A nanobody against the DUF4286 protein of Bergeyella zoohelcum

Let's begin with a tryptophan. It sits on a helical surface of our target, the DUF4286 domain-containing protein from Bergeyella zoohelcum, among leucines and charged side chains. Facing that surface is our binder, a nanobody of 118 residues. Nobody has measured binding here, and every structure and effect you will meet comes from a predictive model.

Here is the target: MAILSVSFHATPEKIEDWKVYLQGSVMPWAKNFCGEKRVLLSEIETEVVAEGKNYNLLLFFDNATLRNHFFDEKIALLIKDITATFGNEVMVFPSKLNQI

And here is the starting nanobody, which we number sequentially: QVQLVQSGGGLVQAGGSLRLSCAASVRDLSSYDAGWYRQAPGKQRELVADIGKNGRTVYADSGKGRFTISRDNAKNTVYLQMNRLKPEDTAVYYCHALGDFKPSIDAWGQGTQVTVSS

Folding the sequences together gives this model.
């Protein structure tokens, strides 16, 4: 089991548009590749009345080859589209995770 | 919107081979990532193979070494060659194509039953 973690930060101005994009575009795309039970989306709790909100997407893969393929080929497409749609108002931070 | 039409399934004896086809009926499939997925009764749909626009391929462990994904851009078609078939390969097979990420355009084929008898 290999894991990809993708964190997002959306500015206050774009939170509502981002939530729509997240549920309407990102989640179906991730679930199609990984499978319905292999995708977990969370809003990250913060104690500060903050400049925007943070979200985390966990993706689970049978092996590192599949995860690395998705990271190298598919995440780049996501980042390109987010940049085109939201500019600097949504930032993306992918991380490859290994269970220890 | 891309429309995908599948063919090539059926009943085959264990150890046999099948080639699944997925033809796009409207536009140039060469600008799409494409993949094959399968769903056995009572199980979730799972990836079998993916082929990118750049021709790079990846395979799930279940079919690795036995299955080959390919594309023929002149025929606007994606193939799955399945060799040394096993009863556990019995499933409905779906092709999937994704162009640009947004809009999120999911184009799925109608599904093709593959049944492998012992």
């Amino acid at each position: 089991m290999a894991i990809l973690s993708v964190s997002f930060h959306a500015t206050p101005e774009k939170i509502e548009d981002w939530k729509v994009y997240l549920q309407g575009s990102v989640m179906p795309w991730a679930k199609n590749f990984c499978g319905e039970k292999r995708v977990l989306l969370s809003e990250i709790e913060t104690e500060v009345v903050a400049e925007g909100k943070n979200y985390n997407l966990l993706l689970f893969f049978d092996n590192a080859t599949l995860r690395n393929h998705f990271f190298d080929e598919k995440i780049a497409l996501l980042i390109k589209d987010i940049t085109a749609t939201f500019g600097n108002e949504v930032m993306v931070f992918p991380s490859k995770l290994n269970q220890i | 919107q891309v429309q995908l039409v599948q063919s090539g399934g059926g009943l085959v004896q264990a150890g046999g081979s099948l080639r699944l086809s997925c033809a796009a009926s409207v536009r140039d499939l060469s600008s799409y990532d494409a993949g094959w997925y399968r769903q056995a009764p009572g199980k979730q749909r799972e990836l079998v193979a993916d082929i990118g626009k750049n021709g790079r391929t990846v395979y799930a462990d279940s079919g690795k070494g036995r299955f080959t994904i390919s594309r023929d851009n002149a025929k606007n078609t994606v193939y799955l060659q399945m060799n040394r078939l096993k009863p556990e390969d019995t499933a409905v097979y779906y092709c999937h194509a994704l162009g640009d990420f947004k809009p999120s355009i999911d184009a799925w084929g109608q599904g093709t039953q593959v049944t492998v008898s012992s």

At the outset, the binder's CDR3 lies beside that tryptophan, Trp29. CDR2 and Asp33 of CDR1 face the target's His69, Glu73 and Lys74, while the framework covers its Asn32 and Phe33. Each mutant is built on, and compared with, the best design so far, which I'll call the working design.

We first change the binder by D100L, at a CDR3 aspartate with no lasting target contact. What follows for predicted binding is impairment, so we keep the aspartate. The model cannot place this mutant with confidence, which leaves us no contacts to explain the loss.

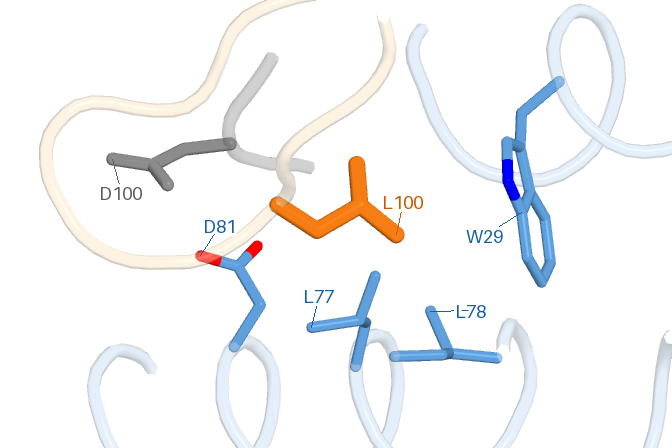
D100L near the target's Trp29, Leu77, Leu78 and Asp81, with the old side chain gray, the new one orange and target residues blue. Dashes in these pictures mark polar contacts in a single prediction; the text goes by what most predictions agree on, which may be fewer bonds.

Next door is F101A. The binder's Phe101 rests against the target's Tyr21, Ser25, Val26, Trp29, Leu78 and Asp81. The modeled complex suggests that the mutation greatly loosens binding, and we drop it. No reliable pose emerges, but alanine is probably too small to cover this largely hydrophobic patch.

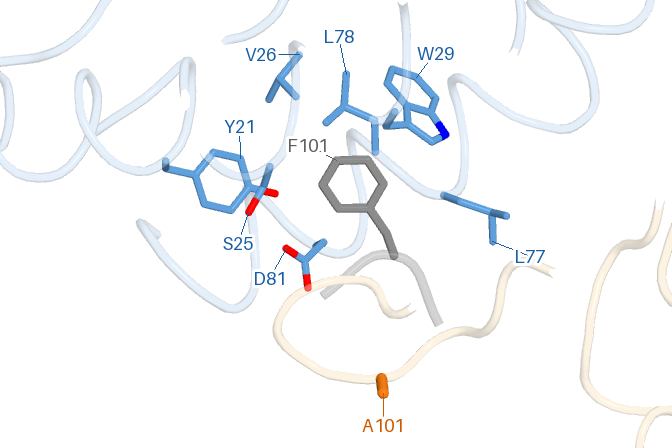
F101A laid onto the earlier pose, with the target's Tyr21, Trp29, Leu78 and Asp81.

S104K replaces a CDR3 serine that lies against the target's Ser25. It is predicted to be detrimental to binding, so the serine stays. The lysine only grazes Ser25, though the binder's Leu98 gains contact with Trp29. The new charge apparently finds no partner.

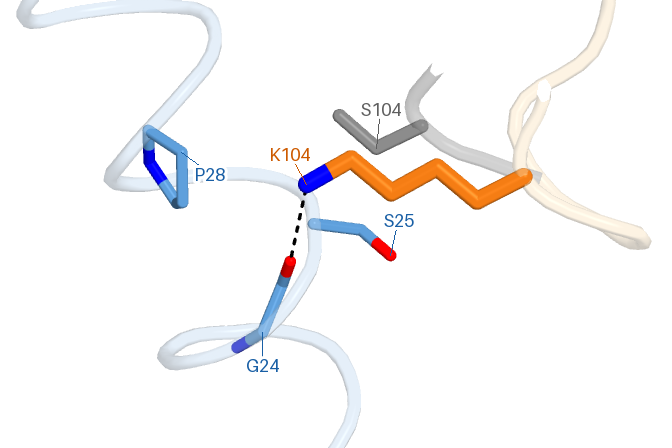
S104K beside the target's Gly24, Ser25 and Pro28.

Over in CDR2, N54R replaces an asparagine hydrogen-bonded to the target's Glu73. The computed verdict is strongly beneficial, and this becomes the working design. Arg54 forms a salt bridge with Glu73 and a hydrogen bond to the backbone of the target's Asp72. The binder's Asp33 and Arg56 gain packing against Lys74 and Glu73 respectively, while its Tyr37 loses Phe33. Arginine's reach and positive charge likely suit this acidic stretch of helix.

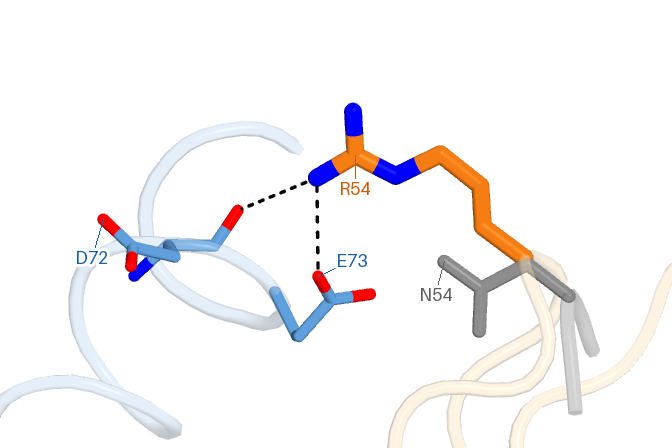
N54R with the target's Asp72 and Glu73.

Nearby, G52L puts a side chain on a CDR2 glycine that just brushes the target's Glu73. Our calculations indicate that it disfavors complex formation, and we leave it behind. Leucine does contact His69 and Glu73, but the binder's Asp33 loses its packing against Lys74. A bulky, nonpolar group may crowd this polar corner.

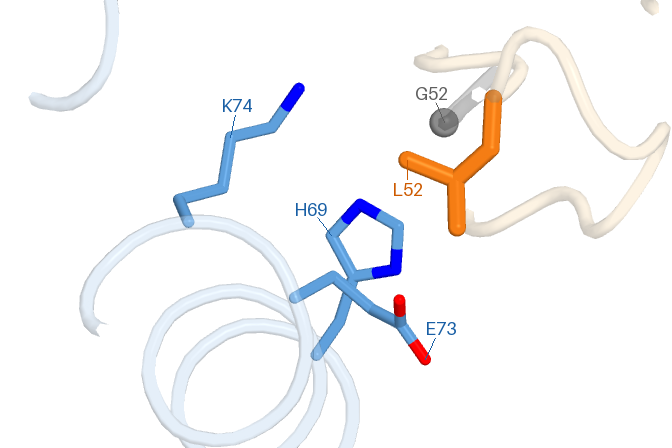
G52L with the target's His69, Glu73 and Lys74.

Now we combine R54K, F101L and D106L. Arg54 holds the target's Asp72 and Glu73, Phe101 covers the Trp29 patch, now including Leu77, and Asp106 in CDR3 skims Asn32. The predicted result is severe impairment, and the set is discarded. Lys54 hardly reaches Glu73, and Leu106 only grazes the target's Pro28. Leu101 still meets Trp29, Leu78 and Asp81, with a backbone hydrogen bond to Ser25. Losing the arginine's bonds is a plausible cause, but we cannot divide the blame.

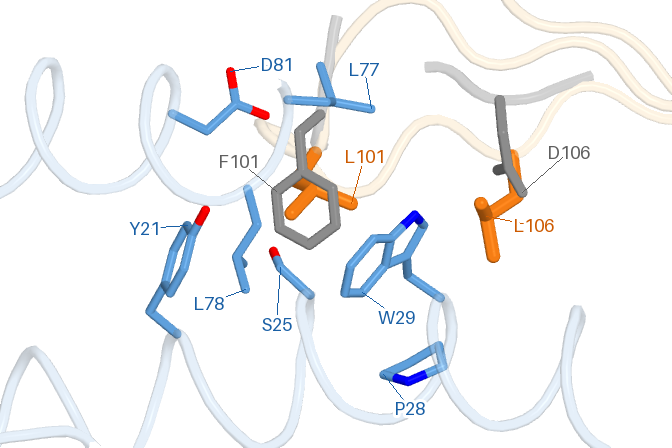
F101L and D106L with the target's Ser25, Pro28, Trp29, Leu78 and Asp81.

The next mutant carries D50M, R54Y and R56K, all in CDR2. Asp50 lies against the target's Phe33, hydrogen-bonds to His69 and pairs with Lys74, while both arginines form salt bridges with Glu73. Modeling suggests much looser binding, so the working design stands. There is no trustworthy pose to inspect. Removing the charges at 50 and 54 may undo the electrostatic match, though no mutation is isolated.

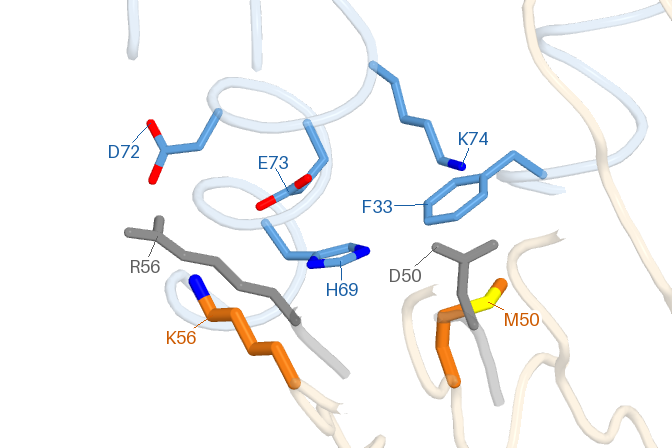
D50M and R56K with the target's Phe33, His69, Glu73 and Lys74.

Consider V58I, L98I and F101Y together. Val58 in CDR2 nestles against the target's Thr65, Leu66 and His69, Leu98 in CDR3 lightly touches Trp29, and Phe101 occupies its patch. These mutations are predicted to be highly detrimental, and none is kept. Each looks conservative, yet the model finds no convincing placement, so the contacts cannot tell us why.

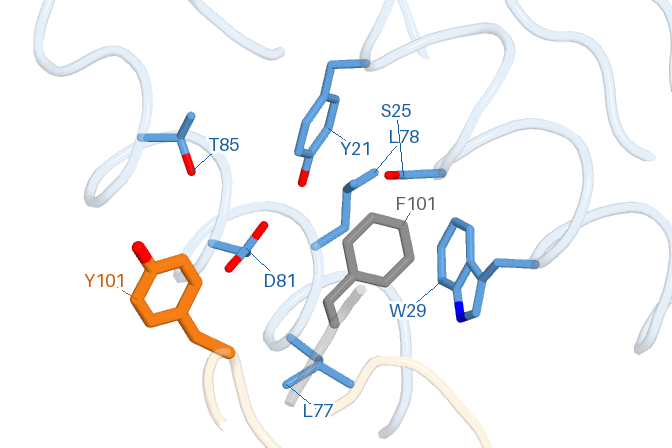
F101Y laid onto the earlier pose, with the target's Tyr21, Trp29, Leu77, Leu78 and Asp81.

With D50L, R54F and R56K, we return to the aspartate that bonds to the target's His69 and Lys74 and the arginines that pair with Glu73. The computed verdict is strongly detrimental, and we move on without them. Leu50 touches Phe33 and His69 but makes no polar bonds, Phe54 has no stable contact, and Lys56 merely brushes His69. In the framework, Tyr37 gains hydrogen bonds to the backbone of the target's Asn32 and Phe33, while Leu47 loses Phe33. The missing salt bridges likely outweigh any gains.

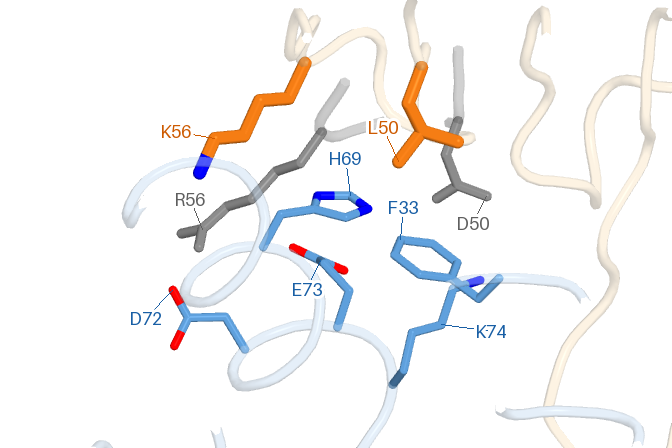
D50L and R56K with the target's Phe33, His69, Glu73 and Lys74.

V58S alone alters the valine lying on the target's Thr65, Leu66 and His69. By our calculations it disfavors the complex, so valine remains. Serine keeps Leu66 and His69 but loses Thr65, even as the binder's Leu47 and Arg56 pick up contacts nearby. A small polar group probably covers this spot less well.

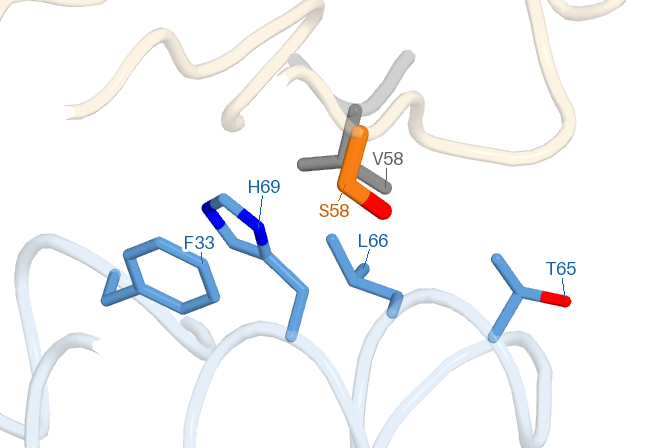
V58S with the target's Phe33, Thr65, Leu66 and His69.

Back in CDR3, we make S104I, at a serine that now has no persistent target contact. Predicted binding is impaired, and we set the mutant aside. Isoleucine reaches the target's Ser25, and the backbone of the binder's Phe101 gains a hydrogen bond to that same residue. These added contacts don't account for the loss.

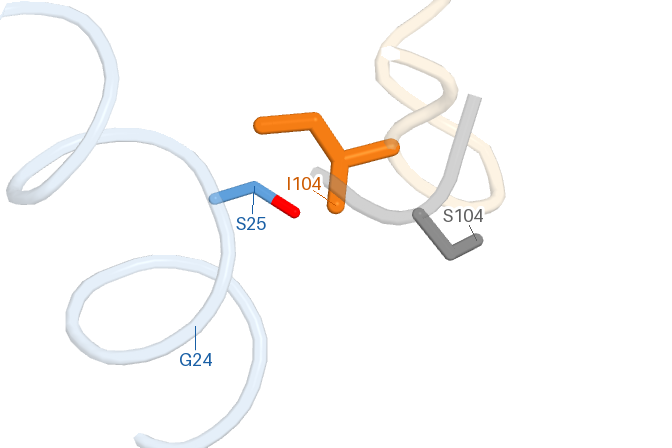
S104I beside the target's Gly24 and Ser25.

We revisit D100L, now with Arg54 present, and the aspartate still has no regular partner on the target. The model suggests that binding loosens sharply, so Asp100 is retained. This time we can see leucine settle against the target's Trp29 and Leu77, which looks attractive. Perhaps the aspartate matters for the loop's shape, something these contacts cannot show.

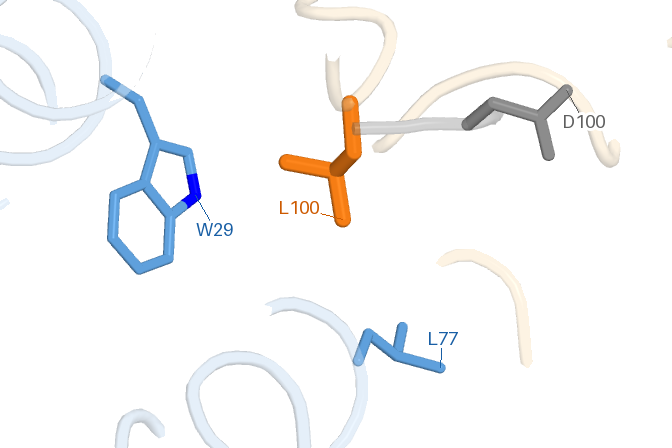
D100L with the target's Trp29 and Leu77.

One position earlier, G99R replaces a CDR3 glycine that likewise makes no sustained target contact. It is predicted to harm binding and is not carried forward. The arginine finds no partner either, so any explanation, such as lost backbone flexibility, is a guess.

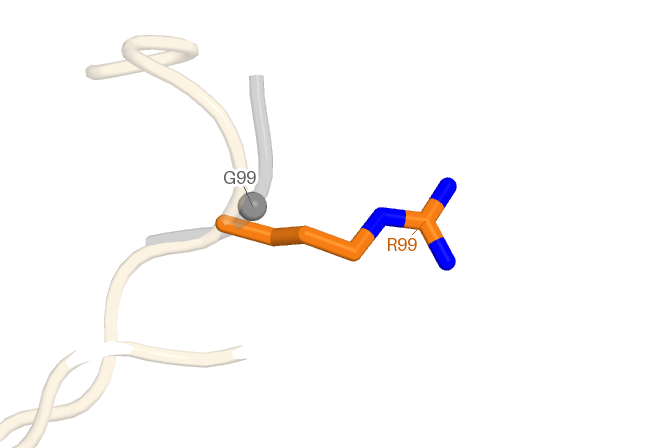
G99R, with no target residue close enough to draw.

Now take G52S, P103G and S104I together. Gly52 skims the target's Glu73, Pro103 in CDR3 rests on Ser25, and Ser104 has no consistent contact. The computed verdict is beneficial, and all three enter the working design. Ser52 lies against Glu73 and hydrogen-bonds to it, while the binder's Arg56 gives up its salt bridge there. Neither Gly103 nor Ile104 holds on to the target. A small hydroxyl may fit where leucine did not, and glycine may relax CDR3, but neither can claim the credit alone.

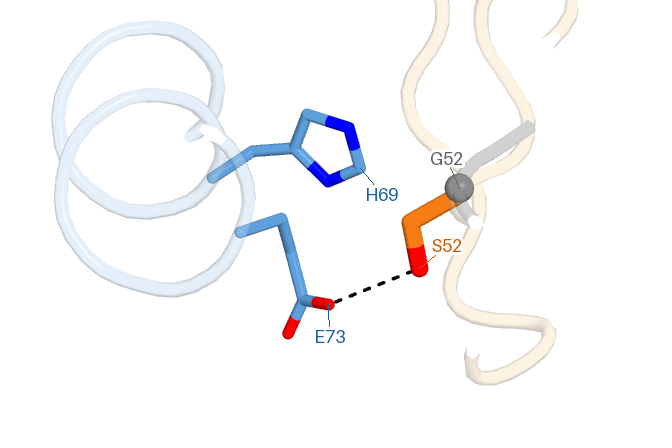
G52S with the target's His69 and Glu73.

Then comes F101L by itself, where the phenylalanine touches the target's Ser25, Trp29, Leu77, Leu78 and Asp81. Our calculations indicate that it favors complex formation, and it joins the working design. Leucine keeps the packing on Trp29, Leu77, Leu78 and Asp81, and its backbone hydrogen-bonds to Ser25 and Asp81. The binder's Lys102 gains a salt bridge with Asp81, and its Arg45 a hydrogen bond to Asn32. Leucine seems large enough to cover the patch while letting the loop settle. Its earlier poor showing may reflect its companion mutations or the different loop.

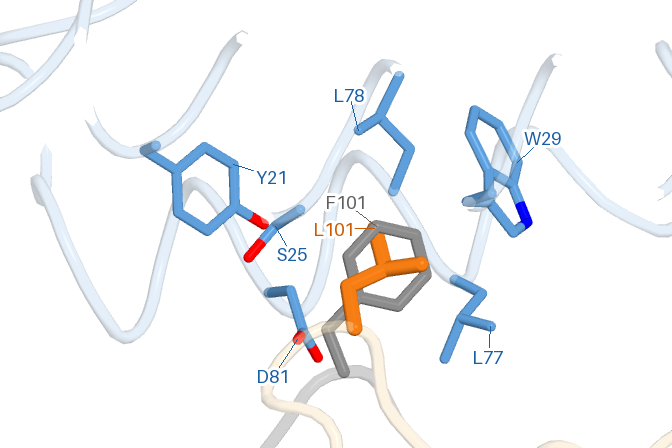
F101L with the target's Ser25, Trp29, Leu77, Leu78 and Asp81.

In CDR1, we make D33T, at an aspartate that leans on the target's Lys74 and forms a salt bridge with it. The predicted consequence is impairment, so we keep Asp33. Threonine hydrogen-bonds to Lys74 and touches Glu73 and Leu77, but the pose shifts. Despite new packing by the binder's Asp50 and Leu98, its Ser52 and Arg54 lose their bonds to Glu73, and Arg45 loses its bond to Asn32. The original charge pair probably keeps the surfaces aligned.

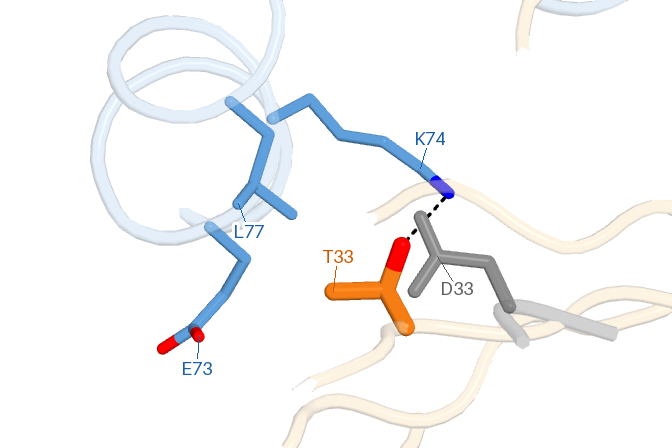
D33T with the target's Glu73, Lys74 and Leu77.

Our best design therefore carries G52S, N54R, F101L, P103G and S104I. It has a confidently modeled interface and is predicted to bind far better than the starting nanobody.

Here is its sequence: QVQLVQSGGGLVQAGGSLRLSCAASVRDLSSYDAGWYRQAPGKQRELVADISKRGRTVYADSGKGRFTISRDNAKNTVYLQMNRLKPEDTAVYYCHALGDLKGIIDAWGQGTQVTVSS

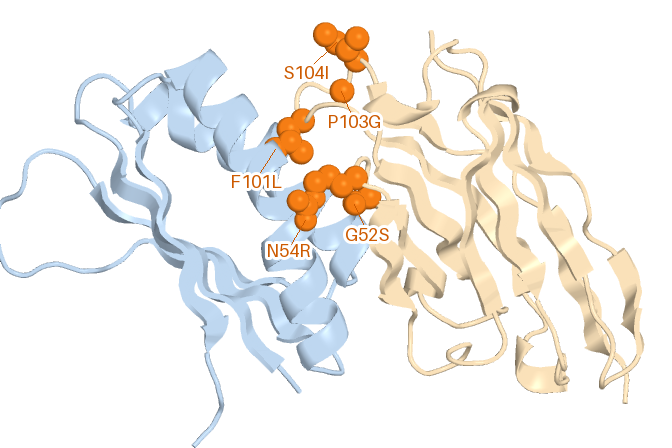
The final complex, with the target pale blue, the binder pale orange and side chains that differ from the start as orange spheres.

So what does this target want? The predictions favor a substantial hydrophobic side chain at binder position 101, against the target's Trp29, Leu77 and Leu78, with leucine preferred in the final loop and Lys102 beside it pairing with Asp81. They favor matched charges along the target's polar helix: arginine at 54 for Glu73 and aspartate at 33 for Lys74. Asp50 and Ser52 fit that pattern, though neither was tested alone. Valine at 58 suits the target's Thr65, Leu66 and His69, while the framework's Tyr37, Arg45, Leu47 and Trp108 cover Asn32 and Phe33.

The predictions argue against shrinking 101 to alanine or 58 to serine, putting leucine at 52, or stripping the charges from CDR2. They also discourage leucine at 100, arginine at 99, and lysine or isoleucine at 104 as a lone mutation. On this surface, an extra hydrophobic contact often comes with weaker predicted binding, so check that the salt bridges survive and the loop still sits well.